# Fitting a helical minibinder to a DUF1311 protein

An arginine poses two problems for a binder: its tip is charged, while its stem is greasy. The helical surface considered here, on a DUF1311 domain-containing protein from Betaproteobacteria, mixes arginines with acidic, aromatic and small nonpolar side chains. A partner has to accommodate both charge and shape.

Target sequence: MQACHDKADTQYDMNRCAGQDYELAERALNQVYRAVLARHAEDALLVQKLRAAQAAWLRWRAAELAALYPEHDKRFAYGSVYPMCQAAVQAGLMRERTAQLRRWLDGVKEGDVCSGSLPLKP

Starting binder: NIINEIIESLYSELSVIRIMIDNLVDSLDGNSEEDEIKDKAIDKLIEDYLKIWDILLEVEKYA

A model of the two together, with the target as the first chain:
């Protein structure tokens, strides 16, 4: 939350605040993913493919982070900012995925002919 | 109540499994024999991560 960052004066404090934000982003993603599966539960084929897409995304996310920070000794290679920076990158990736998944709840406008099986806005 | 405590525990487990996935993926280094073993472990952890969602969907019906 914003209050943590308002009080952060040291790199240690900033690393903690970034970690908290990333945990919030992960929880939000998990909640949207659950809501999508529940909302579309009677479409077994869609659910199977959404689960496969989520599995692929989880692996891709881990590989993307590894490519951004390939050196094994993270503190030596990237310094004391590394915990803050990697948490911020992860939070961003999770928020992007959350937005992608939220389309299956909110729907898209009728004029987007490339939306496939995404639901339409009421 | 006990249902909410179970839900929080399952979310915590998701975070632990995700960290394990991240560490294993980061450790892949092009050694095909070691990487093959790690790759299987990664796939198993991803499967477990997604199975926890099946549990959460059931448990939250009773919250």
């Amino acid at each position: 939350m914003q209050a943590c960052h308002d009080k952060a004066d040291t790199q240690y404090d900033m690393n903690r605040c970034a970690g908290q934000d990333y945990e919030l982003a992960e929880r939000a993603l998990n909640q949207v993913y659950r809501a999508v599966l529940a909302r579309h539960a009677e479409d077994a084929l869609l659910v199977q493919k959404l689960r496969a897409a989520q599995a692929a995304w989880l692996r891709w996310r881990a590989a993307e982070l590894a490519a951004l920070y390939p050196e094994h000794d993270k503190r030596f290679a990237y310094g004391s900012v590394y915990p803050m920076c990697q948490a911020a990158v992860q939070a961003g990736l999770m928020r992007e995925r959350t937005a992608q998944l939220r389309r299956w709840l909110d729907g898209v406008k009728e004029g987007d002919v490339c939306s496939g099986s995404l639901p339409l806005k009421p | 109540n006990i249902i909410n405590e179970i839900i929080e525990s399952l979310y915590s487990e998701l975070s632990v499994i995700r960290i394990m996935i991240d560490n294993l993926v980061d450790s892949l280094d092009g050694n095909s024999e070691e990487d093959e073993i790690k790759d299987k472990a990664i796939d198993k952890l991803i499967e477990d991560y997604l199975k926890i969602w099946d549990i959460l969907l059931e448990v939250e019906k009773y919250a």

All structures here are computed, and every verdict on binding comes from a prediction rather than a measurement.

The binder has 63 residues and presents two helices to the target. Each mutant is made from the current lead, meaning the best design so far, and compared with it. Changes always refer to binder residues.

## The N-terminus and helix 1

Is the N1S mutant predicted to gain or lose affinity?

Result: Neither, so the current lead stays. Binder position 1 sits in a loop at the tip of the chain, where neither asparagine nor serine keeps a steady contact with the target. Exchanging polar side chains here probably leaves the interface undisturbed.

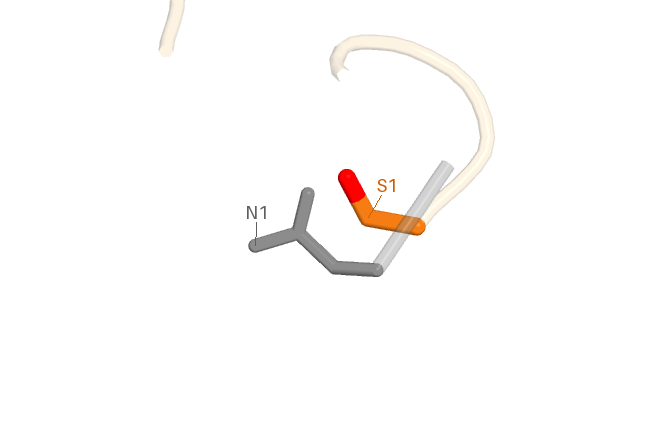
N1S has no target residue near enough to draw; in the close-ups, old side chains are gray, new ones orange and target residues blue. These views use one predicted model apiece and draw its polar contacts as dashes; the text counts only contacts that most of the models share.

Is S15Q expected to harm or help the complex?

Result: It helps in the prediction, and this mutant becomes the current lead. In helix 1, binder S15 has no steady partner, while the longer glutamine just grazes target E23. A neutral polar group is reasonable beside an acid, but so faint a contact does little to explain the gain.

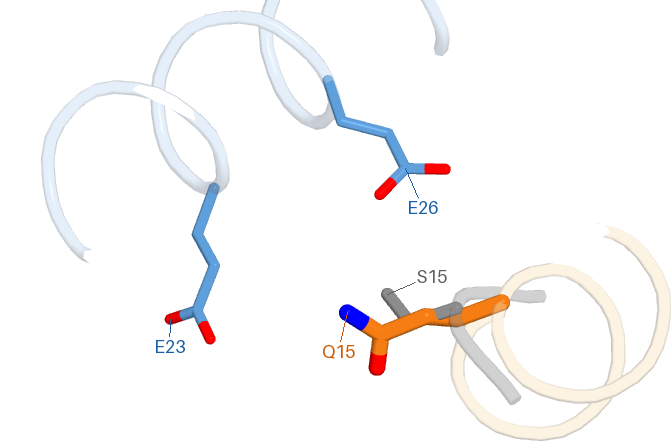
S15Q with target E23 and E26.

## Helix 2 and the connecting loop

Where does D54W land relative to the current lead?

Result: Far below it in predicted binding. Binder D54, in helix 2, forms a salt bridge with target R51. The mutant docks differently, with the tryptophan lying against target Y22 and E23 and hydrogen bonding to the backbone of target G19. Replacing a small acid with a bulky ring removes the charge pair and may make the original fit untenable.

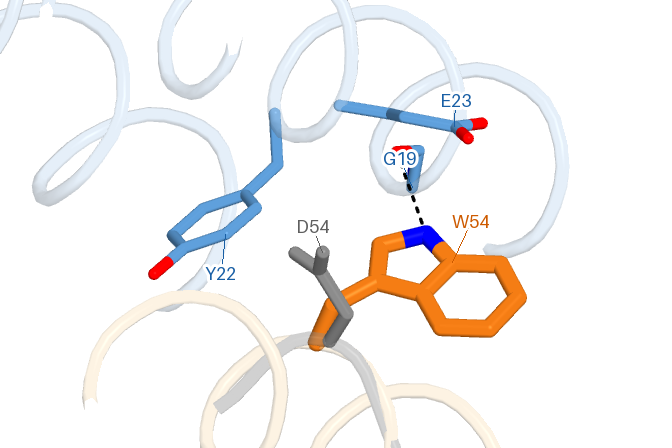
D54W with target G19, Y22 and E23, the old binder overlaid on the new pose.

What is the call on Y49F: keep, cut or indifferent?

Result: Cut, as modelled binding worsens. Both rings rest against target L58 from helix 2, so that nonpolar contact survives. Only the hydroxyl is removed. It may be useful near polar residues such as target N30, although no lost hydrogen bond shows up in this comparison.

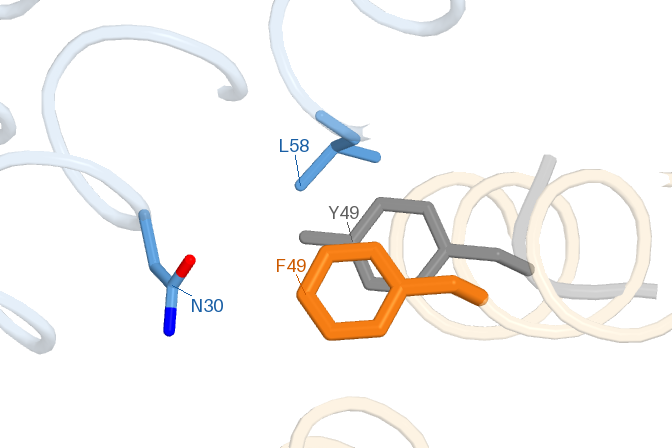
Y49F with target N30 and L58.

If only improved binders go forward, does D39R with Y49F qualify?

Result: It does not, because predicted binding drops sharply. Binder F49 again meets target L58. Earlier in helix 2, binder D39 loses its salt bridge to target R59, which the new arginine only brushes, and binder I42 also loses contact with that residue. Since Y49F alone costs less, D39R probably adds to the damage by putting a positive charge beside another.

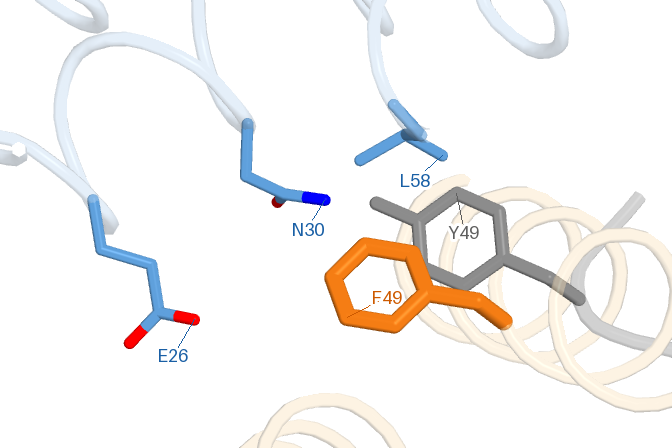
The Y49F change of this double mutant, with target E26, N30 and L58.

Should L28D bind worse than the current lead?

Result: Yes, it is predicted to bind worse. Binder L28, in the loop between the helices, lightly touches target R59, whereas aspartate finds no steady partner. Along helix 1, binder Y11 gains contact with target E26, but binder R18 loses its salt bridge to that acid, and binder R18 and D22 let go of target R61. The leucine may help support the binder's shape near the turn.

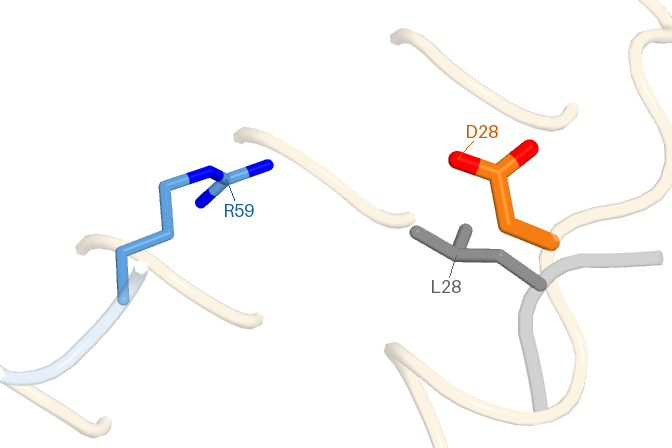
L28D with target R59.

## Along the two helices

Does I19Q gain or lose affinity in the model?

Result: It gains predicted affinity and becomes the current lead. Neither side chain at this helix 1 position holds a steady target contact, so the effect seems indirect. Binder Y11 gains a hydrogen bond to target R27, and binder W53 moves from target Y33 to target E26, forming a hydrogen bond there. Binder R18 and D22 lose their contacts with target R61. Glutamine may suit a position facing water, but the contacts give no clear cause.

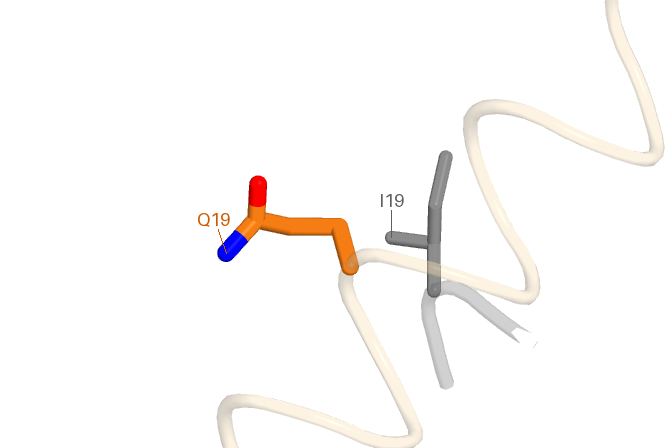
I19Q, with no target residue close enough to be drawn.

Is D43E harmful or helpful to the modelled complex?

Result: Very harmful, by prediction. Either acid at this helix 2 position forms a salt bridge with target R59, but with glutamate the pose shifts. Binder E8 and D22 pair with target R27 and R61 respectively, while binder Y11 and W53 lose their recently acquired hydrogen bonds and the tryptophan returns to target Y33. The extra methylene may keep the charge pair at the expense of the wider fit.

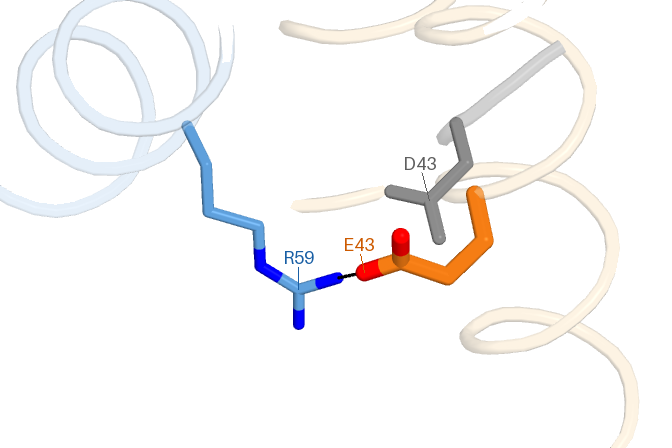
D43E with target R59.

## Around the target's arginines

Does L57E land above, below or level with the current lead?

Result: Below it in computed binding. Late in helix 2, binder L57 lies against target N30, Q31 and R34. Glutamate keeps only target R34, with which it forms a salt bridge. Meanwhile, binder E58 loses its own bridge to that arginine, binder K61 moves away from it, and binder W53 loses its hydrogen bond to target E26. The new charge pair seems a poor trade for leucine's broader coverage.

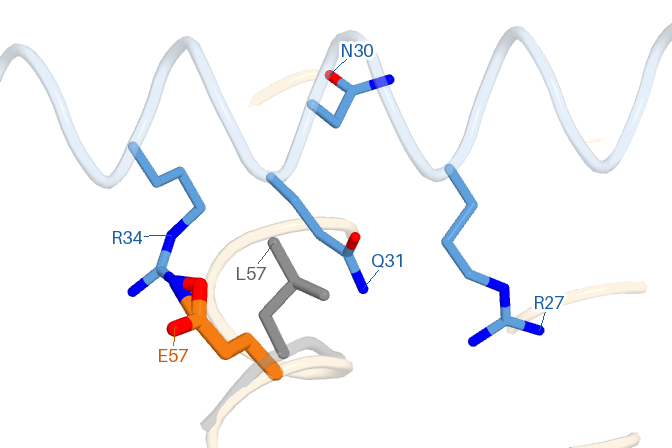
L57E with target R27, N30, Q31 and R34.

Keep, cut or indifferent for V25L with E58A?

Result: Cut, since predicted binding is far worse. Binder V25, near the end of helix 1, fits against target A62 and A63, while leucine meets only the first. In helix 2, alanine gives up the salt bridge from binder E58 to target R34 and scarcely reaches it. Poorer shape matching and lost charge pairing are both plausible causes, and this mutant cannot separate them.

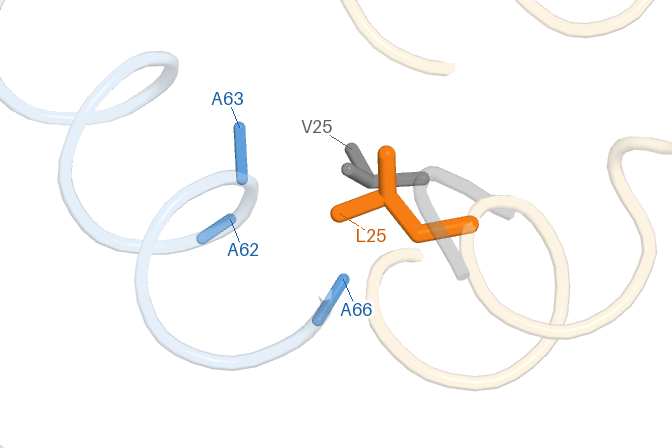
The V25L change, with target A62, A63 and A66.

Does I42D with L57Q qualify as an improvement?

Result: No, modelled binding falls a long way. In helix 2, binder I42 rests against target R59, and aspartate replaces that contact with a salt bridge. Binder Q57 retains target R34 but leaves target N30 and Q31. Binder E58 and W53 lose their bonds to target R34 and E26 respectively, although helix 1 picks up contacts with target R27 and R61. Both changes remove nonpolar surface, and either could be responsible.

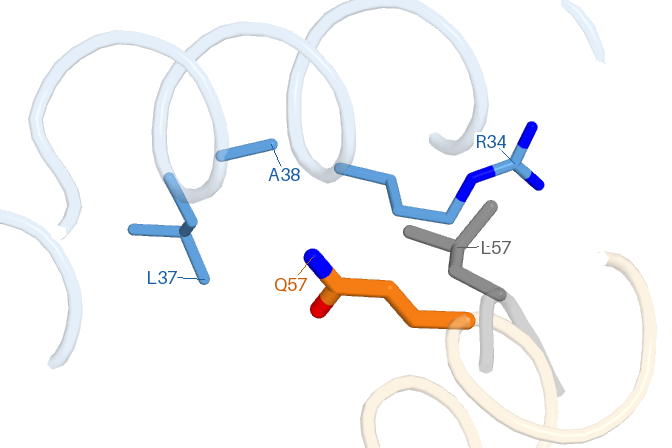
The L57Q change, with target R34, L37 and A38 and the old binder overlaid on the new pose.

Should I42M with L57V bind worse than the current lead?

Result: Yes, far worse in the prediction. Binder M42 still lies against target R59, but the shorter V57 reaches only target R34. Binder Y11 gains packing against target R27, and binder W53 again loses its hydrogen bond to target E26. Both replacements are nonpolar, which suggests that shape matters too, at one position or both.

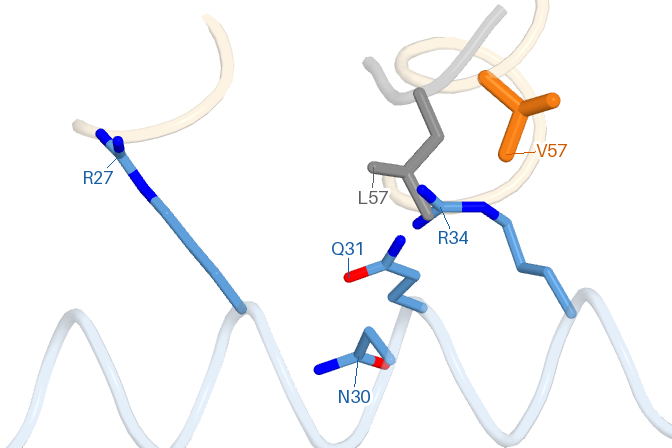
The L57V change, with target R27, N30, Q31 and R34.

Does I42E gain or lose predicted affinity?

Result: It loses predicted affinity. Glutamate keeps isoleucine's contact with target R59 and adds a salt bridge. Binder D26 and the backbone of binder D39 gain hydrogen bonds to target H72 and R59 respectively, while binder V25 loses target A63. The added contacts do not account for a decline. Possibly a branched nonpolar side chain fits better here, with binder D39 and D43 already supplying negative charge.

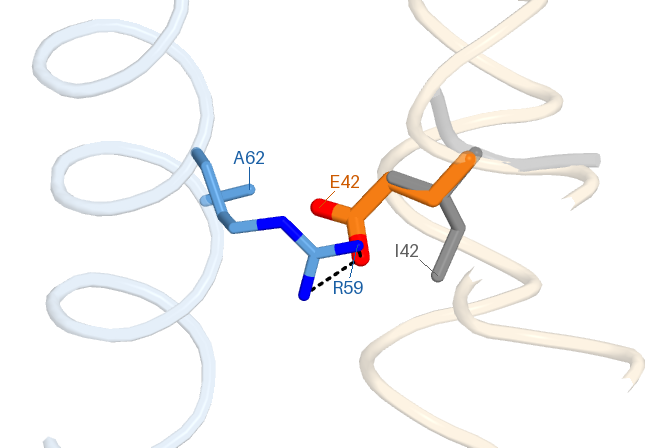
I42E with target R59 and A62.

Is R18H with E58I likely to harm or help?

Result: The pair greatly harms predicted binding. From helix 1, binder R18 lies against target Y22 and E26, hydrogen bonding to the tyrosine and forming a salt bridge with the acid. Histidine, shorter and mostly neutral, instead touches and hydrogen bonds to target R61. Binder I58 has no steady partner, so the glutamate's bridge to target R34 is gone. Neighbouring contacts rearrange too, with binder Y11 and W53 losing hydrogen bonds. Neither change can be blamed alone.

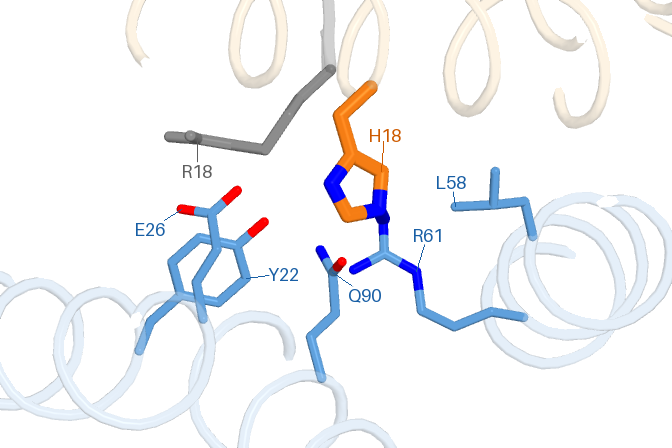
The R18H change, with target Y22, E26, L58, R61 and Q90.

Where does Q15S with W53N land against the current lead?

Result: Above it in predicted binding, so both changes are carried forward. Binder Q15 has no steady contact in the current lead, and the restored serine just grazes target E26. In helix 2, binder W53 lies against target E26, R27 and N30, with a hydrogen bond to the acid. Asparagine instead nestles among target N30, Y33 and R34, hydrogen bonding to target N30 and R34.

Elsewhere, binder Y11 switches its hydrogen bond from target R27 to R34, and binder E8 pairs with target R27. Binder D54 leaves target R34, and binder L57 leaves target N30. A compact amide plausibly suits this polar patch, but the gain belongs to the two changes together.

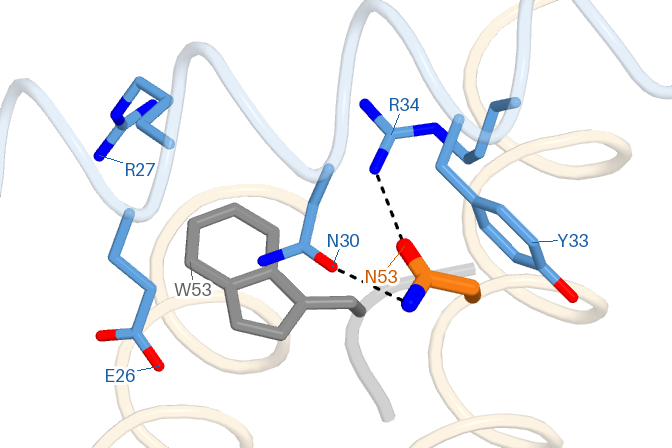
The W53N change, with target E26, R27, N30, Y33 and R34.

What is the call on D39E: keep, cut or indifferent?

Result: Indifferent, as predicted binding is flat, and the current lead stays. Glutamate preserves the salt bridge to target R59, although binder I42 and D43 lose their contacts with that arginine. Taken with D39R, this suggests that charge matters more than length at binder position 39.

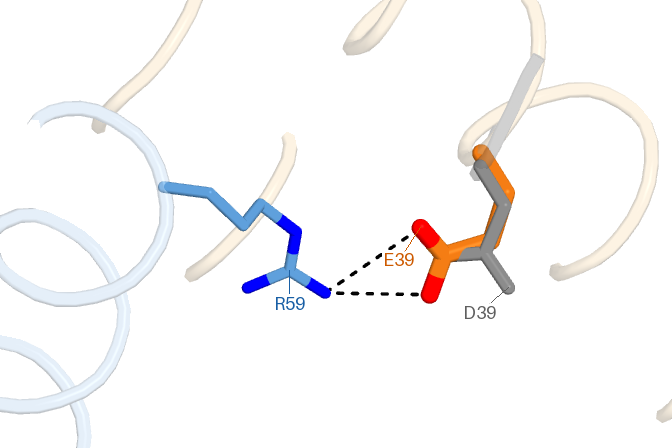
D39E with target R59.

## The interface as a whole

The best design is the Q15S, W53N mutant. With serine restored at position 15, it differs from the start only by I19Q and W53N. It is predicted to bind far better than the starting binder, and its interface is modelled with confidence.

Final binder: NIINEIIESLYSELSVIRQMIDNLVDSLDGNSEEDEIKDKAIDKLIEDYLKINDILLEVEKYA

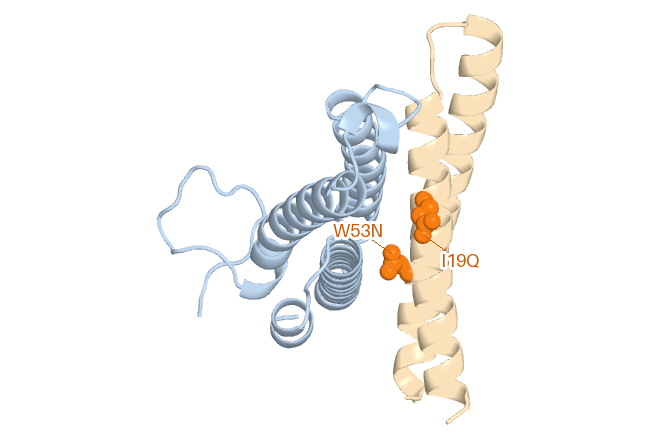
The final complex, with the target pale blue, the binder pale orange and side chains that differ from the start as orange spheres.

The predictions favor a nonpolar centre bordered by well-placed charges. Binder I46, Y49 and L50 cover target L58 and its neighbours, while binder V25 meets target A62 and A63. Binder position 49 prefers tyrosine to phenylalanine, and in the final model it hydrogen bonds to target E26 and N30. Binder N53 adds compact polar contacts with target N30 and R34, and glutamine is favored over isoleucine at binder position 19, away from direct contact.

Around that centre, binder R18 pairs with target E26. Binder D39 and D43 pair with target R59, binder D54 with target R51, and binder E60 with target R34. Binder E8, D22 and D26 meet target R27, R61 and K74 respectively, though their own side chains are never varied.

The predictions favor an acid of either length at binder position 39, aspartate at 43 and 54, isoleucine at 42, and leucine at 28 and 57. They argue against a positive charge facing target R59, a bulky ring at binder position 54, and acids in place of the nonpolar side chains that lie along the target's arginines, even when a new salt bridge forms.